# Reshaping a nanobody against a SpoVT-AbrB domain protein

Our target was a SpoVT-AbrB domain-containing protein from Bacillaceae, and the sequence may represent just one domain of it.

Target sequence: MYTKNYSVPVELNKAIDMIIECTVSTRFTVRIPKLIREILSISPGDLVNVGFSNNQEALLISKAIHDTIDNKIIVSKSNIITIPVELRRYLNIKRGDQFKIYNINNRIMVLMKKK

The site lay across several strands, with loops and a helix at its edges. The binder was a 126-residue nanobody, numbered here sequentially rather than by an antibody scheme.

Starting design: EVQLLESGGGLVQAGDSLRLSCAASGRTSSIAAMGWFRQAPGKEREFVAAISLRFGSTYYADSVKGRFTISRDNAKNTVYLQMNSLKPEDTAIYYCAASNLSLGGLLRDREFYDYWGQGTQVTVSS

Predicted starting complex, target first:
């Protein structure tokens, strides 16, 4: 059962609510909040992985390790990332959508669309 | 829950090819990515390959890149590992793993996977 949002777990239903929201811009970008940047050690110019979860229809972001270069998104000088088109369409993300932010193991920022 | 069943392991000679299969059953609709790990005697379980089930993006350990190919058959809830140009160093128990999350390079990290198979032995003789 995935309806419980525990403060301590491994799966997505174990994500910790950060009590922070963000909004998708008209250019399909999101700004990474300061608290999240501090927890994940994300700075402008860093590479991040952007992914998804089927269960929760959530967008996922994590810091990429430099020595494991794959398809990556660069964090802008304004701490903004662009949502990849395929993920935007798959998750039906629209301009102005608001997301609640969760944290998994201080490694993954989870954006769950507000209903 | 999700259950994973590996098959296709065996004893082969260096230079041979072998194809591993992993069938997923149970609550498979939640799975976003699947991968293969391997463990040689006395060593830690290490990443081999992974695939995003929705978009087909693939990830490989450097030691197998160019020789191994991961692929999927979503209709059968199955992933495959085609292993070509096998070397004695590839000898290991190969484990299938699945994650509810698909997140790029984190698919290389065994802590990212929620479900594991029992493993299938691959032995490559010189």
């Amino acid at each position: 059962m995935y309806t419980k949002n525990y403060s301590v777990p491994v799966e997505l239903n174990k994500a910790i609510d950060m009590i922070i929201e963000c909004t998708v811009s008209t250019r399909f970008t999101v700004r990474i909040p300061k608290l999240i940047r501090e927890i994940l050690s994300i700075s402008p110019g860093d590479l991040v992985n952007v992914g998804f979860s089927n269960n929760q229809e959530a967008l996922l972001i994590s810091k990429a390790i430099h020595d494991t270069i794959d398809n990556k998104i660069i964090v802008s000088k304004s701490n903004i990332i662009t949502i990849p088109v395929e993920l935007r369409r798959y998750l039906n993300i629209k301009r102005g959508d608001q997301f609640k932010i969760y944290n998994i193991n201080n490694r993954i920022m989870v954006l769950m669309k507000k209903k | 829950e999700v259950q994973l069943l590996e098959s296709g392991g065996g004893l082969v000679q260096a230079g041979d090819s072998l194809r591993l299969s992993c069938a997923a059953s149970g609550r498979t609709s939640s799975i976003a990515a699947m991968g293969w790990f391997r463990q040689a005697p006395g060593k830690e379980r290490e990443f081999v390959a992974a695939i995003s089930l929705r978009f087909g993006s693939t990830y490989y350990a450097d030691s197998v890149k160019g020789r191994f190919t991961i692929s999927r058959d979503n209709a059968k809830n199955t992933v495959y590992l085609q292993m070509n140009s096998l070397k004695p160093e590839d000898t290991a128990i190969y484990y299938c793993a699945a994650s509810n999350l698909s997140l790029g390079g984190l698919l290389r990290d065994r802590e990212f996977y929620d479900y594991w198979g029992q493993g299938t032995q691959v032995t490559v003789s010189s």

At the outset, the binder's CDR3 loop lay against the target strands carrying Phe52 and Leu60, while CDR2 reached the target's helical Glu86, Leu87 and Tyr90. Every structure and outcome here was computed, and none was confirmed by experiment. Each trial made its swaps in the best binder so far, the current lead.

## Trial 1: L103F

We begin in CDR3, where binder Leu103 nestled among the target's Asn49, Val50, Leu60, Ser62 and Ile108. Swapping it for phenylalanine brought a predicted loss. No reliable pose emerged, so we can only suspect that the ring fitted less well than the branched leucine.

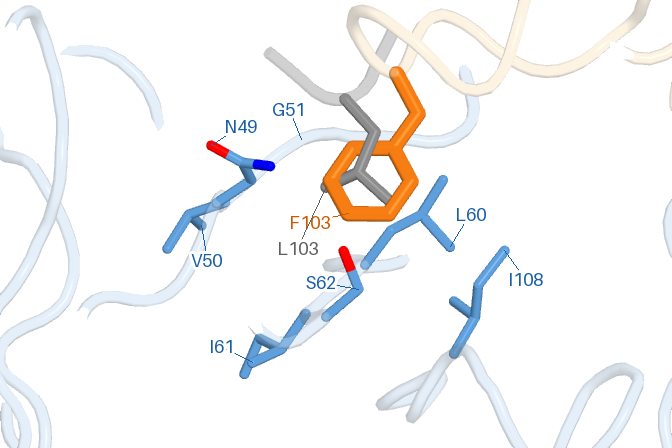
L103F is shown with target Asn49, Val50, Leu60, Ser62 and Ile108, with the old side chain gray, the new one orange and target residues blue. Here and below, any dashes link polar atoms that lie close in one sampled model; the description keeps to bonds found in a majority of the models.

## Trial 2: S52D

Binder Ser52, in CDR2, had no consistent contact with the target. With aspartate there, the design was a better predicted binder and became the current lead. The new side chain rested against target Phe52, although binder Phe112 left target Ile108. The slightly longer reach may have mattered, since the charge had no evident partner.

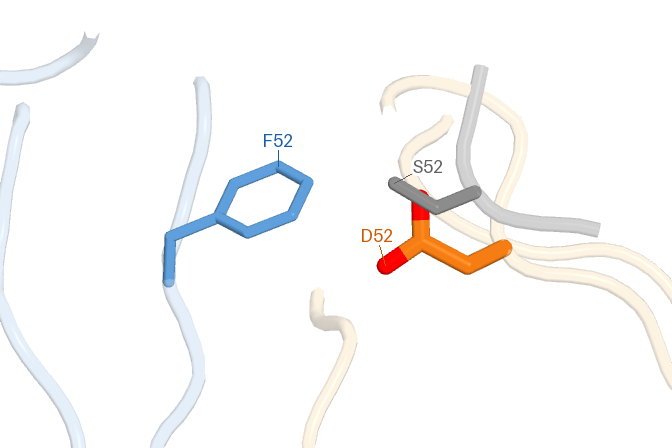
S52D is shown beside target Phe52.

## Trial 3: G104P

Back in CDR3, Gly104 only grazed target Asn49. Proline in its place was expected to hurt. It lay against target Asn49 and Asn71 and made a backbone hydrogen bond to Asn49, but the pose shifted. The loop probably needed glycine's small size or backbone freedom more than those contacts.

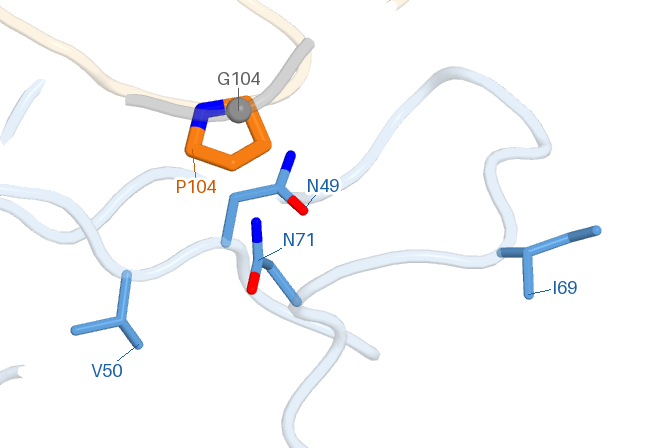
G104P is shown with target Asn49, Val50, Ile69 and Asn71.

## Trial 4: R108L

The binder's Arg108 leaned on target His66 and Thr68, hydrogen bonding to the latter. Leucine left predicted binding about the same, and the swap was not kept. It found no lasting contact, which suggests that the arginine's interactions had been worth little overall.

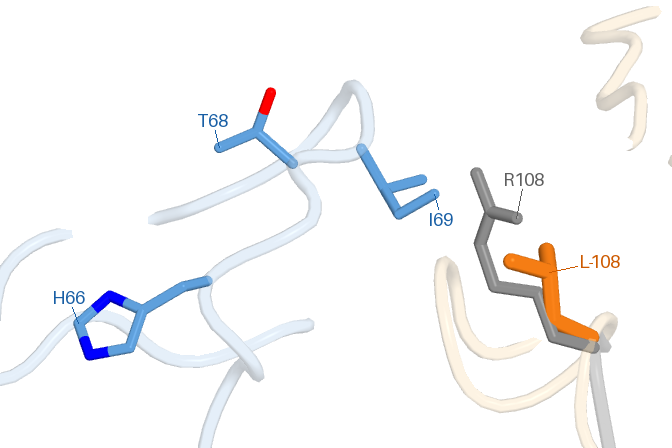
R108L is shown with target His66, Thr68 and Ile69.

## Trial 5: G104Y

Binder Gly104, on the fringe of target Asn49, next became tyrosine. The result was a poorer predicted binder. The ring still only brushed Asn49 and the pose moved, again suggesting that this part of the loop suited glycine.

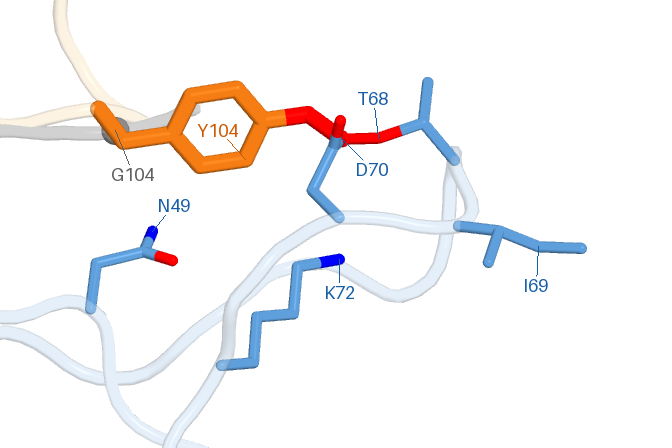
G104Y is shown with target Asn49, Thr68, Ile69, Asp70 and Lys72.

## Trial 6: D114N

Late in CDR3, Asp114 sat near target Glu11, one negative charge facing another. Changing it to asparagine gave a predicted gain and was carried forward. Asn114 hydrogen bonded to the backbone of target Val10, and binder Glu111 added a backbone-to-backbone bond with the same residue. The neutral amide likely relieved repulsion while supplying a hydrogen bond donor.

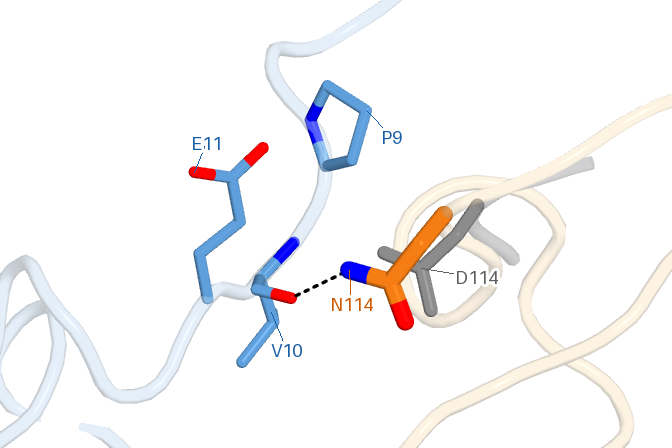
D114N is shown with target Pro9, Val10 and Glu11.

## Trial 7: L101P

Binder Leu101 covered target Val10, Leu12, Ser53 and Leu60. Proline here was a predicted loss. Of those contacts it kept only Leu60, while binder Asn100 gained a hydrogen bond to target Ser53. Beyond any change in packing, proline's rigid backbone may have sat awkwardly so close to the target strand.

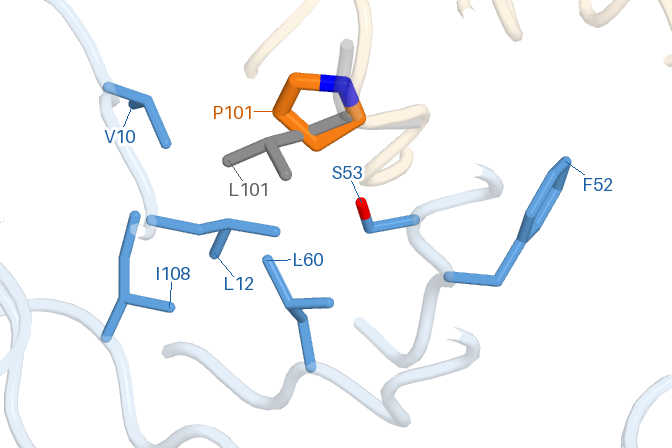
L101P is shown with target Val10, Leu12, Ser53 and Leu60.

## Trial 8: L101F and L103F

Now both binder leucines became phenylalanine, Leu101 over target Val10, Leu12, Ser53 and Leu60, and Leu103 beside target Asn49, Val50, Leu60, Ser62 and Ile108. The predicted loss was large. Both rings kept those contacts, and Phe103 added target Gly51 and Ile61. However, binder Arg54 left target Phe52, and binder Asn114 lost its bond to target Val10. Extra bulk may have disturbed the fit, though we cannot divide the blame.

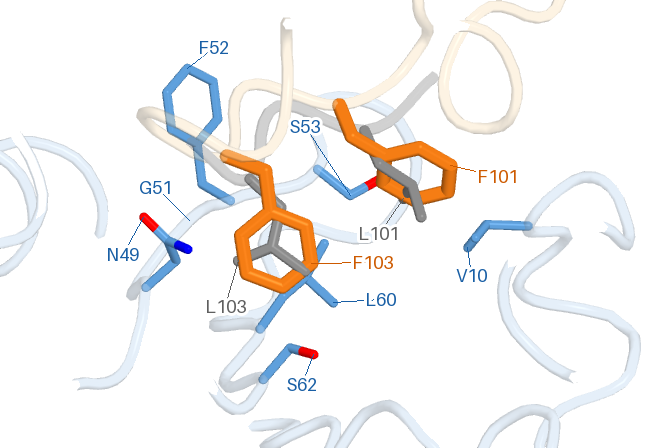
L101F and L103F are shown with target Val10, Asn49, Phe52, Leu60 and Ser62.

## Trial 9: D109E

Binder Asp109 formed a salt bridge with target Arg107. Lengthening it to glutamate was expected to help, and this became the current lead. The bridge remained, so the contacts did not explain the difference, though the extra methylene may have eased its geometry.

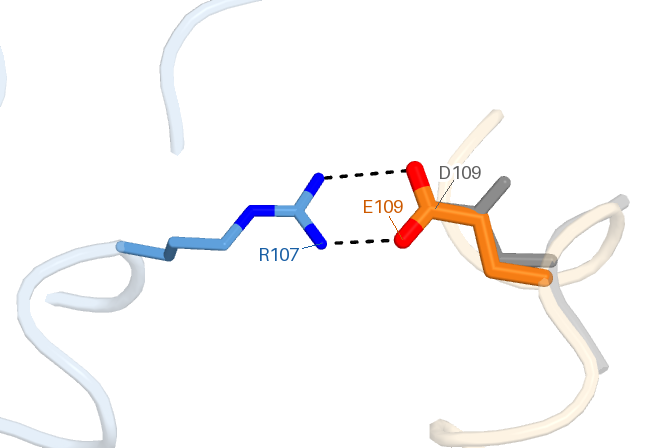
D109E is shown with target Arg107.

## Trial 10: D52I and G104N

Binder Asp52, against target Phe52, became isoleucine, while binder Gly104, just reaching target Asn49, became asparagine. Together they made a much poorer predicted binder. Ile52 still met target Phe52, and Asn104 merely skimmed target Asn49, Asp70 and Asn71. Binder Arg54 lost target Phe52, and binder Leu103 lost target Ser62. Earlier trials make the glycine swap a suspect, but neither change was isolated.

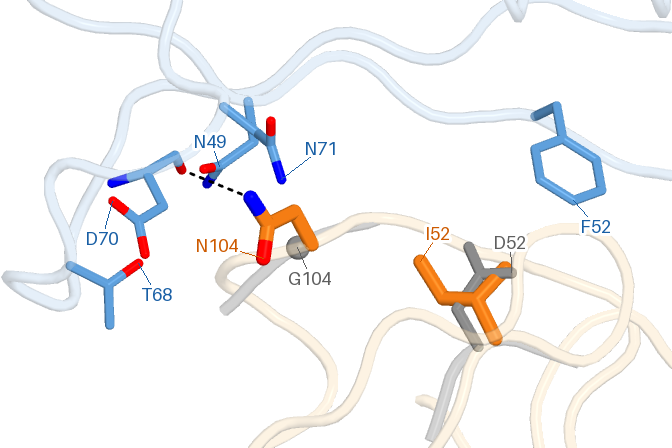
D52I and G104N are shown with target Asn49, Phe52, Asp70 and Asn71.

## Trial 11: R54I and L101G

In CDR2, Arg54 lay on target Phe52 and Tyr90, and it became isoleucine. Binder Leu101, over target Val10, Leu12, Ser53 and Leu60, became glycine. The pair produced a predicted gain, and both were kept.

Ile54 held both aromatic contacts, while Gly101 hardly touched the target. Binder Asn100 gained a backbone-to-backbone hydrogen bond with target Asn54, and binder Phe112 returned to target Ile108. Isoleucine may suit the rings, and glycine may let the loop settle closer, but neither can take sole credit.

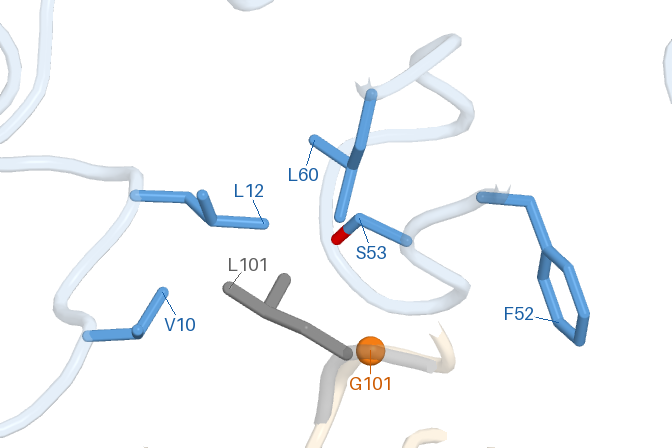
L101G is shown with target Val10, Leu12, Phe52, Ser53 and Leu60.

## Trial 12: I31V and L103F

Ile31 in CDR1, whose backbone hydrogen bonded to target Asn54, became valine. Binder Leu103, in its niche by target Val50 and Leu60, became phenylalanine. This combination was expected to hurt. The pose shifted, Val31 only grazed target Tyr90, and Phe103 added target Gly51 and Ile61. Despite new contacts elsewhere, binder Asp52 and Phe55 both left target Phe52. The ring had been unfavorable alone, so it plausibly contributed.

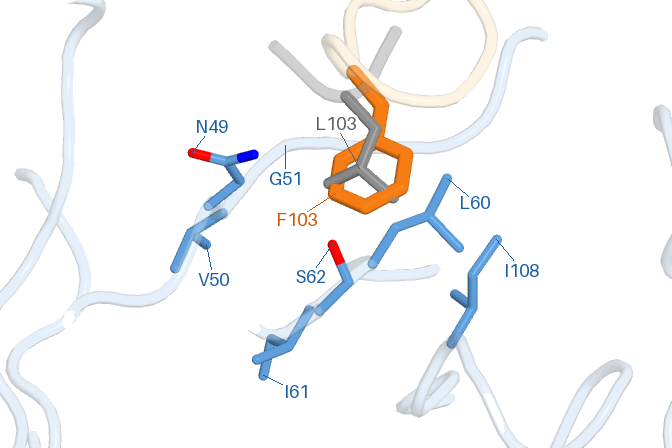
L103F is shown with target Asn49, Val50, Gly51, Leu60 and Ile61.

## Trial 13: G104I and E111P

Binder Gly104, at the edge of target Asn49, became isoleucine, and binder Glu111, by then resting on target Tyr6, became proline. A large predicted loss followed. The nanobody adopted a different pose, with Ile104 bonding backbone to backbone with target Phe52 and Pro111 scarcely reaching target Ile69. Either swap could have upset the loop's shape.

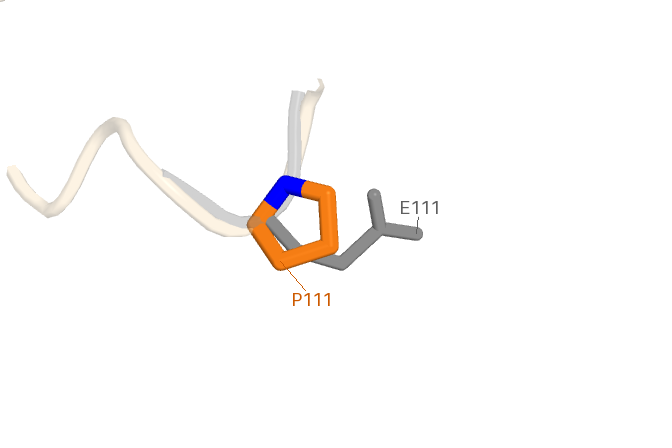
E111P is shown with the old binder laid onto the new pose and no target residue near enough to draw.

## Trial 14: Y59K and F112W

Tyr59 in CDR2, lightly touching target Asp70 and Asn71, became lysine. Binder Phe112, against target Val10 and Ile108, became tryptophan. Predicted binding was essentially unchanged, and the current lead stayed. Lys59 only brushed target Asp70, forming no salt bridge, while Trp112 lay on target Leu12, Leu60 and Ile108. Both may have been tolerated, or their effects may have cancelled.

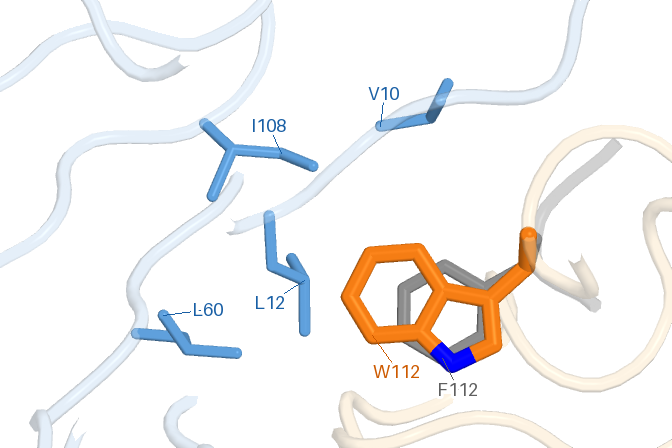
F112W is shown with target Val10, Leu12, Leu60 and Ile108.

## Trial 15: E111I and F112Y

Binder Glu111, on target Tyr6, became isoleucine, and its neighbor Phe112, on target Val10 and Ile108, became tyrosine. The design was a far poorer predicted binder. Ile111 skimmed target Val8, Pro9 and Val10, and Tyr112 retained only target Ile108. Losing the glutamate or bringing a hydroxyl to a greasy patch could each have been costly.

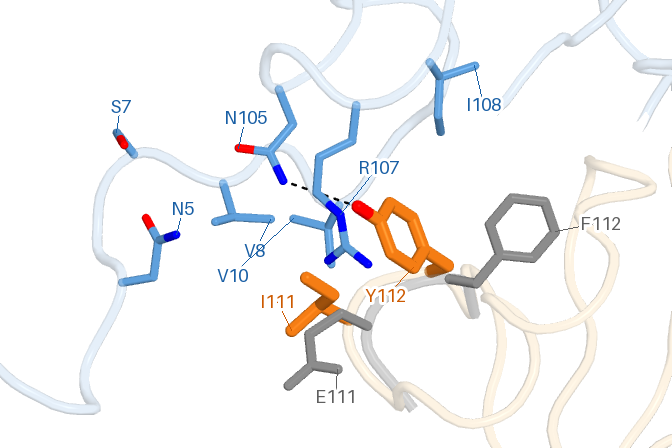
E111I and F112Y are shown with target Val8, Val10, Arg107 and Ile108.

## Trial 16: L103H

Binder Leu103, still among target Asn49, Val50, Leu60, Ser62 and Ile108, became histidine. This was expected to hurt badly. His103 hydrogen bonded to target Ser62 and the Asn49 backbone but gave up Val50 and Ile108. The pose shifted, binder Asp52 and Phe55 left target Phe52, and binder Ile31 lost its bond to target Asn54. As with phenylalanine, a flat ring seemed ill suited here, and polar bonds did not compensate.

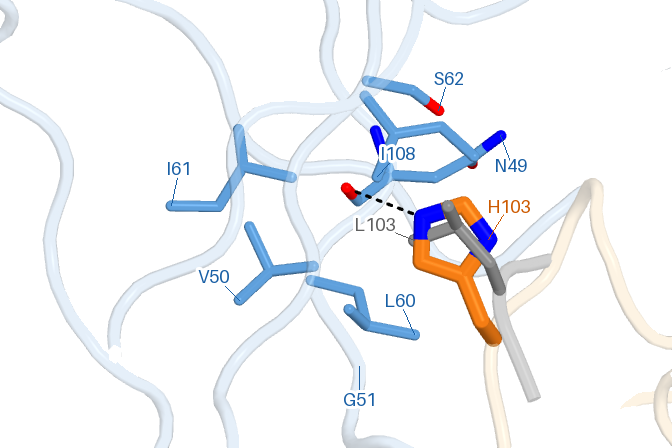
L103H is shown with target Asn49, Val50, Leu60, Ser62 and Ile108.

## Trial 17: S102A

Binder Ser102 lay against target Phe52, their backbones joined by a hydrogen bond. Trimming it to alanine caused a large predicted loss, and no dependable pose was found. Alanine could make the same backbone bond, so the hydroxyl may have helped shape the loop, though the contacts did not show this.

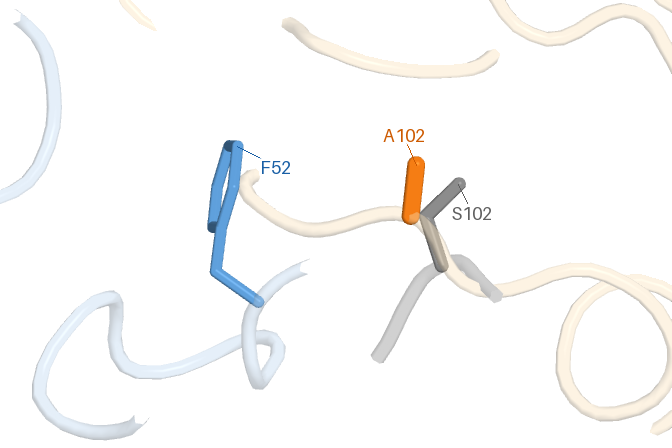
S102A is shown beside target Phe52.

## Trial 18: R108I

By now, binder Arg108 made only glancing contact with target Thr68. Isoleucine gave a better predicted binder and was kept. It settled on target His66, while binder Ser30 met target Asn55, binder Tyr59 met target Thr68, and the backbone of binder Gly105 bonded to target Asp70. Leucine had made no difference in an earlier lead, so isoleucine's shape or the changed surroundings probably mattered more than greasiness alone.

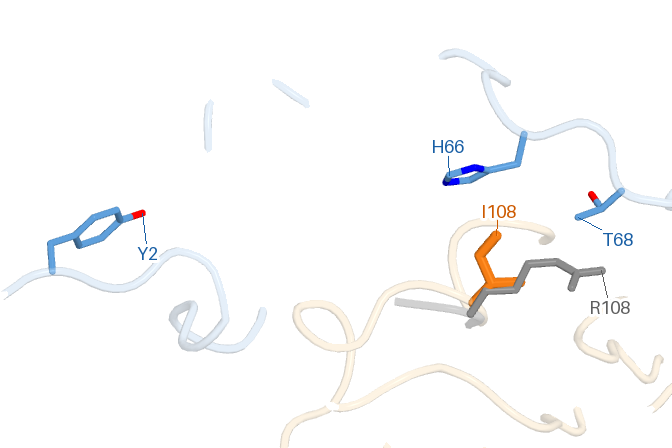
R108I is shown with target Tyr2, His66 and Thr68.

## What this target wants

That design was the best overall, carrying S52D, R54I, L101G, R108I, D109E and D114N. It was a far better predicted binder than the start, with a confidently modelled interface.

Final design: EVQLLESGGGLVQAGDSLRLSCAASGRTSSIAAMGWFRQAPGKEREFVAAIDLIFGSTYYADSVKGRFTISRDNAKNTVYLQMNSLKPEDTAIYYCAASNGSLGGLLIEREFYNYWGQGTQVTVSS

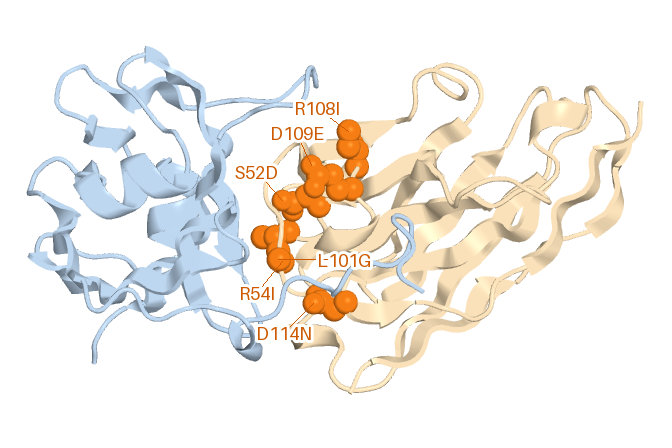
The final complex shows the target in pale blue and the binder in pale orange, with side chains that differ from the start as orange spheres.

The predictions favored a binder built around target Phe52, with Ser102 pairing to its backbone and Ala32, Asp52, Ile54 and Phe55 gathered against it. In CDR3 they favored leucine at 103 for the patch by target Val50 and Leu60, glycine at 104, and a nonpolar ring at 112 near target Ile108. Glycine at binder position 101 was favored in company with Ile54.

Around the edges, the predictions preferred isoleucine at binder position 108 against target His66, glutamate at 109 for target Arg107, and a neutral amide at 114 near target Glu11. They argued against rings at binder position 103, proline at 101, alanine at 102 and replacing Gly104. Changes at 111 came only in unfavorable pairs, so they call for caution. Throughout, added contacts tended not to pay when they came with a shifted pose.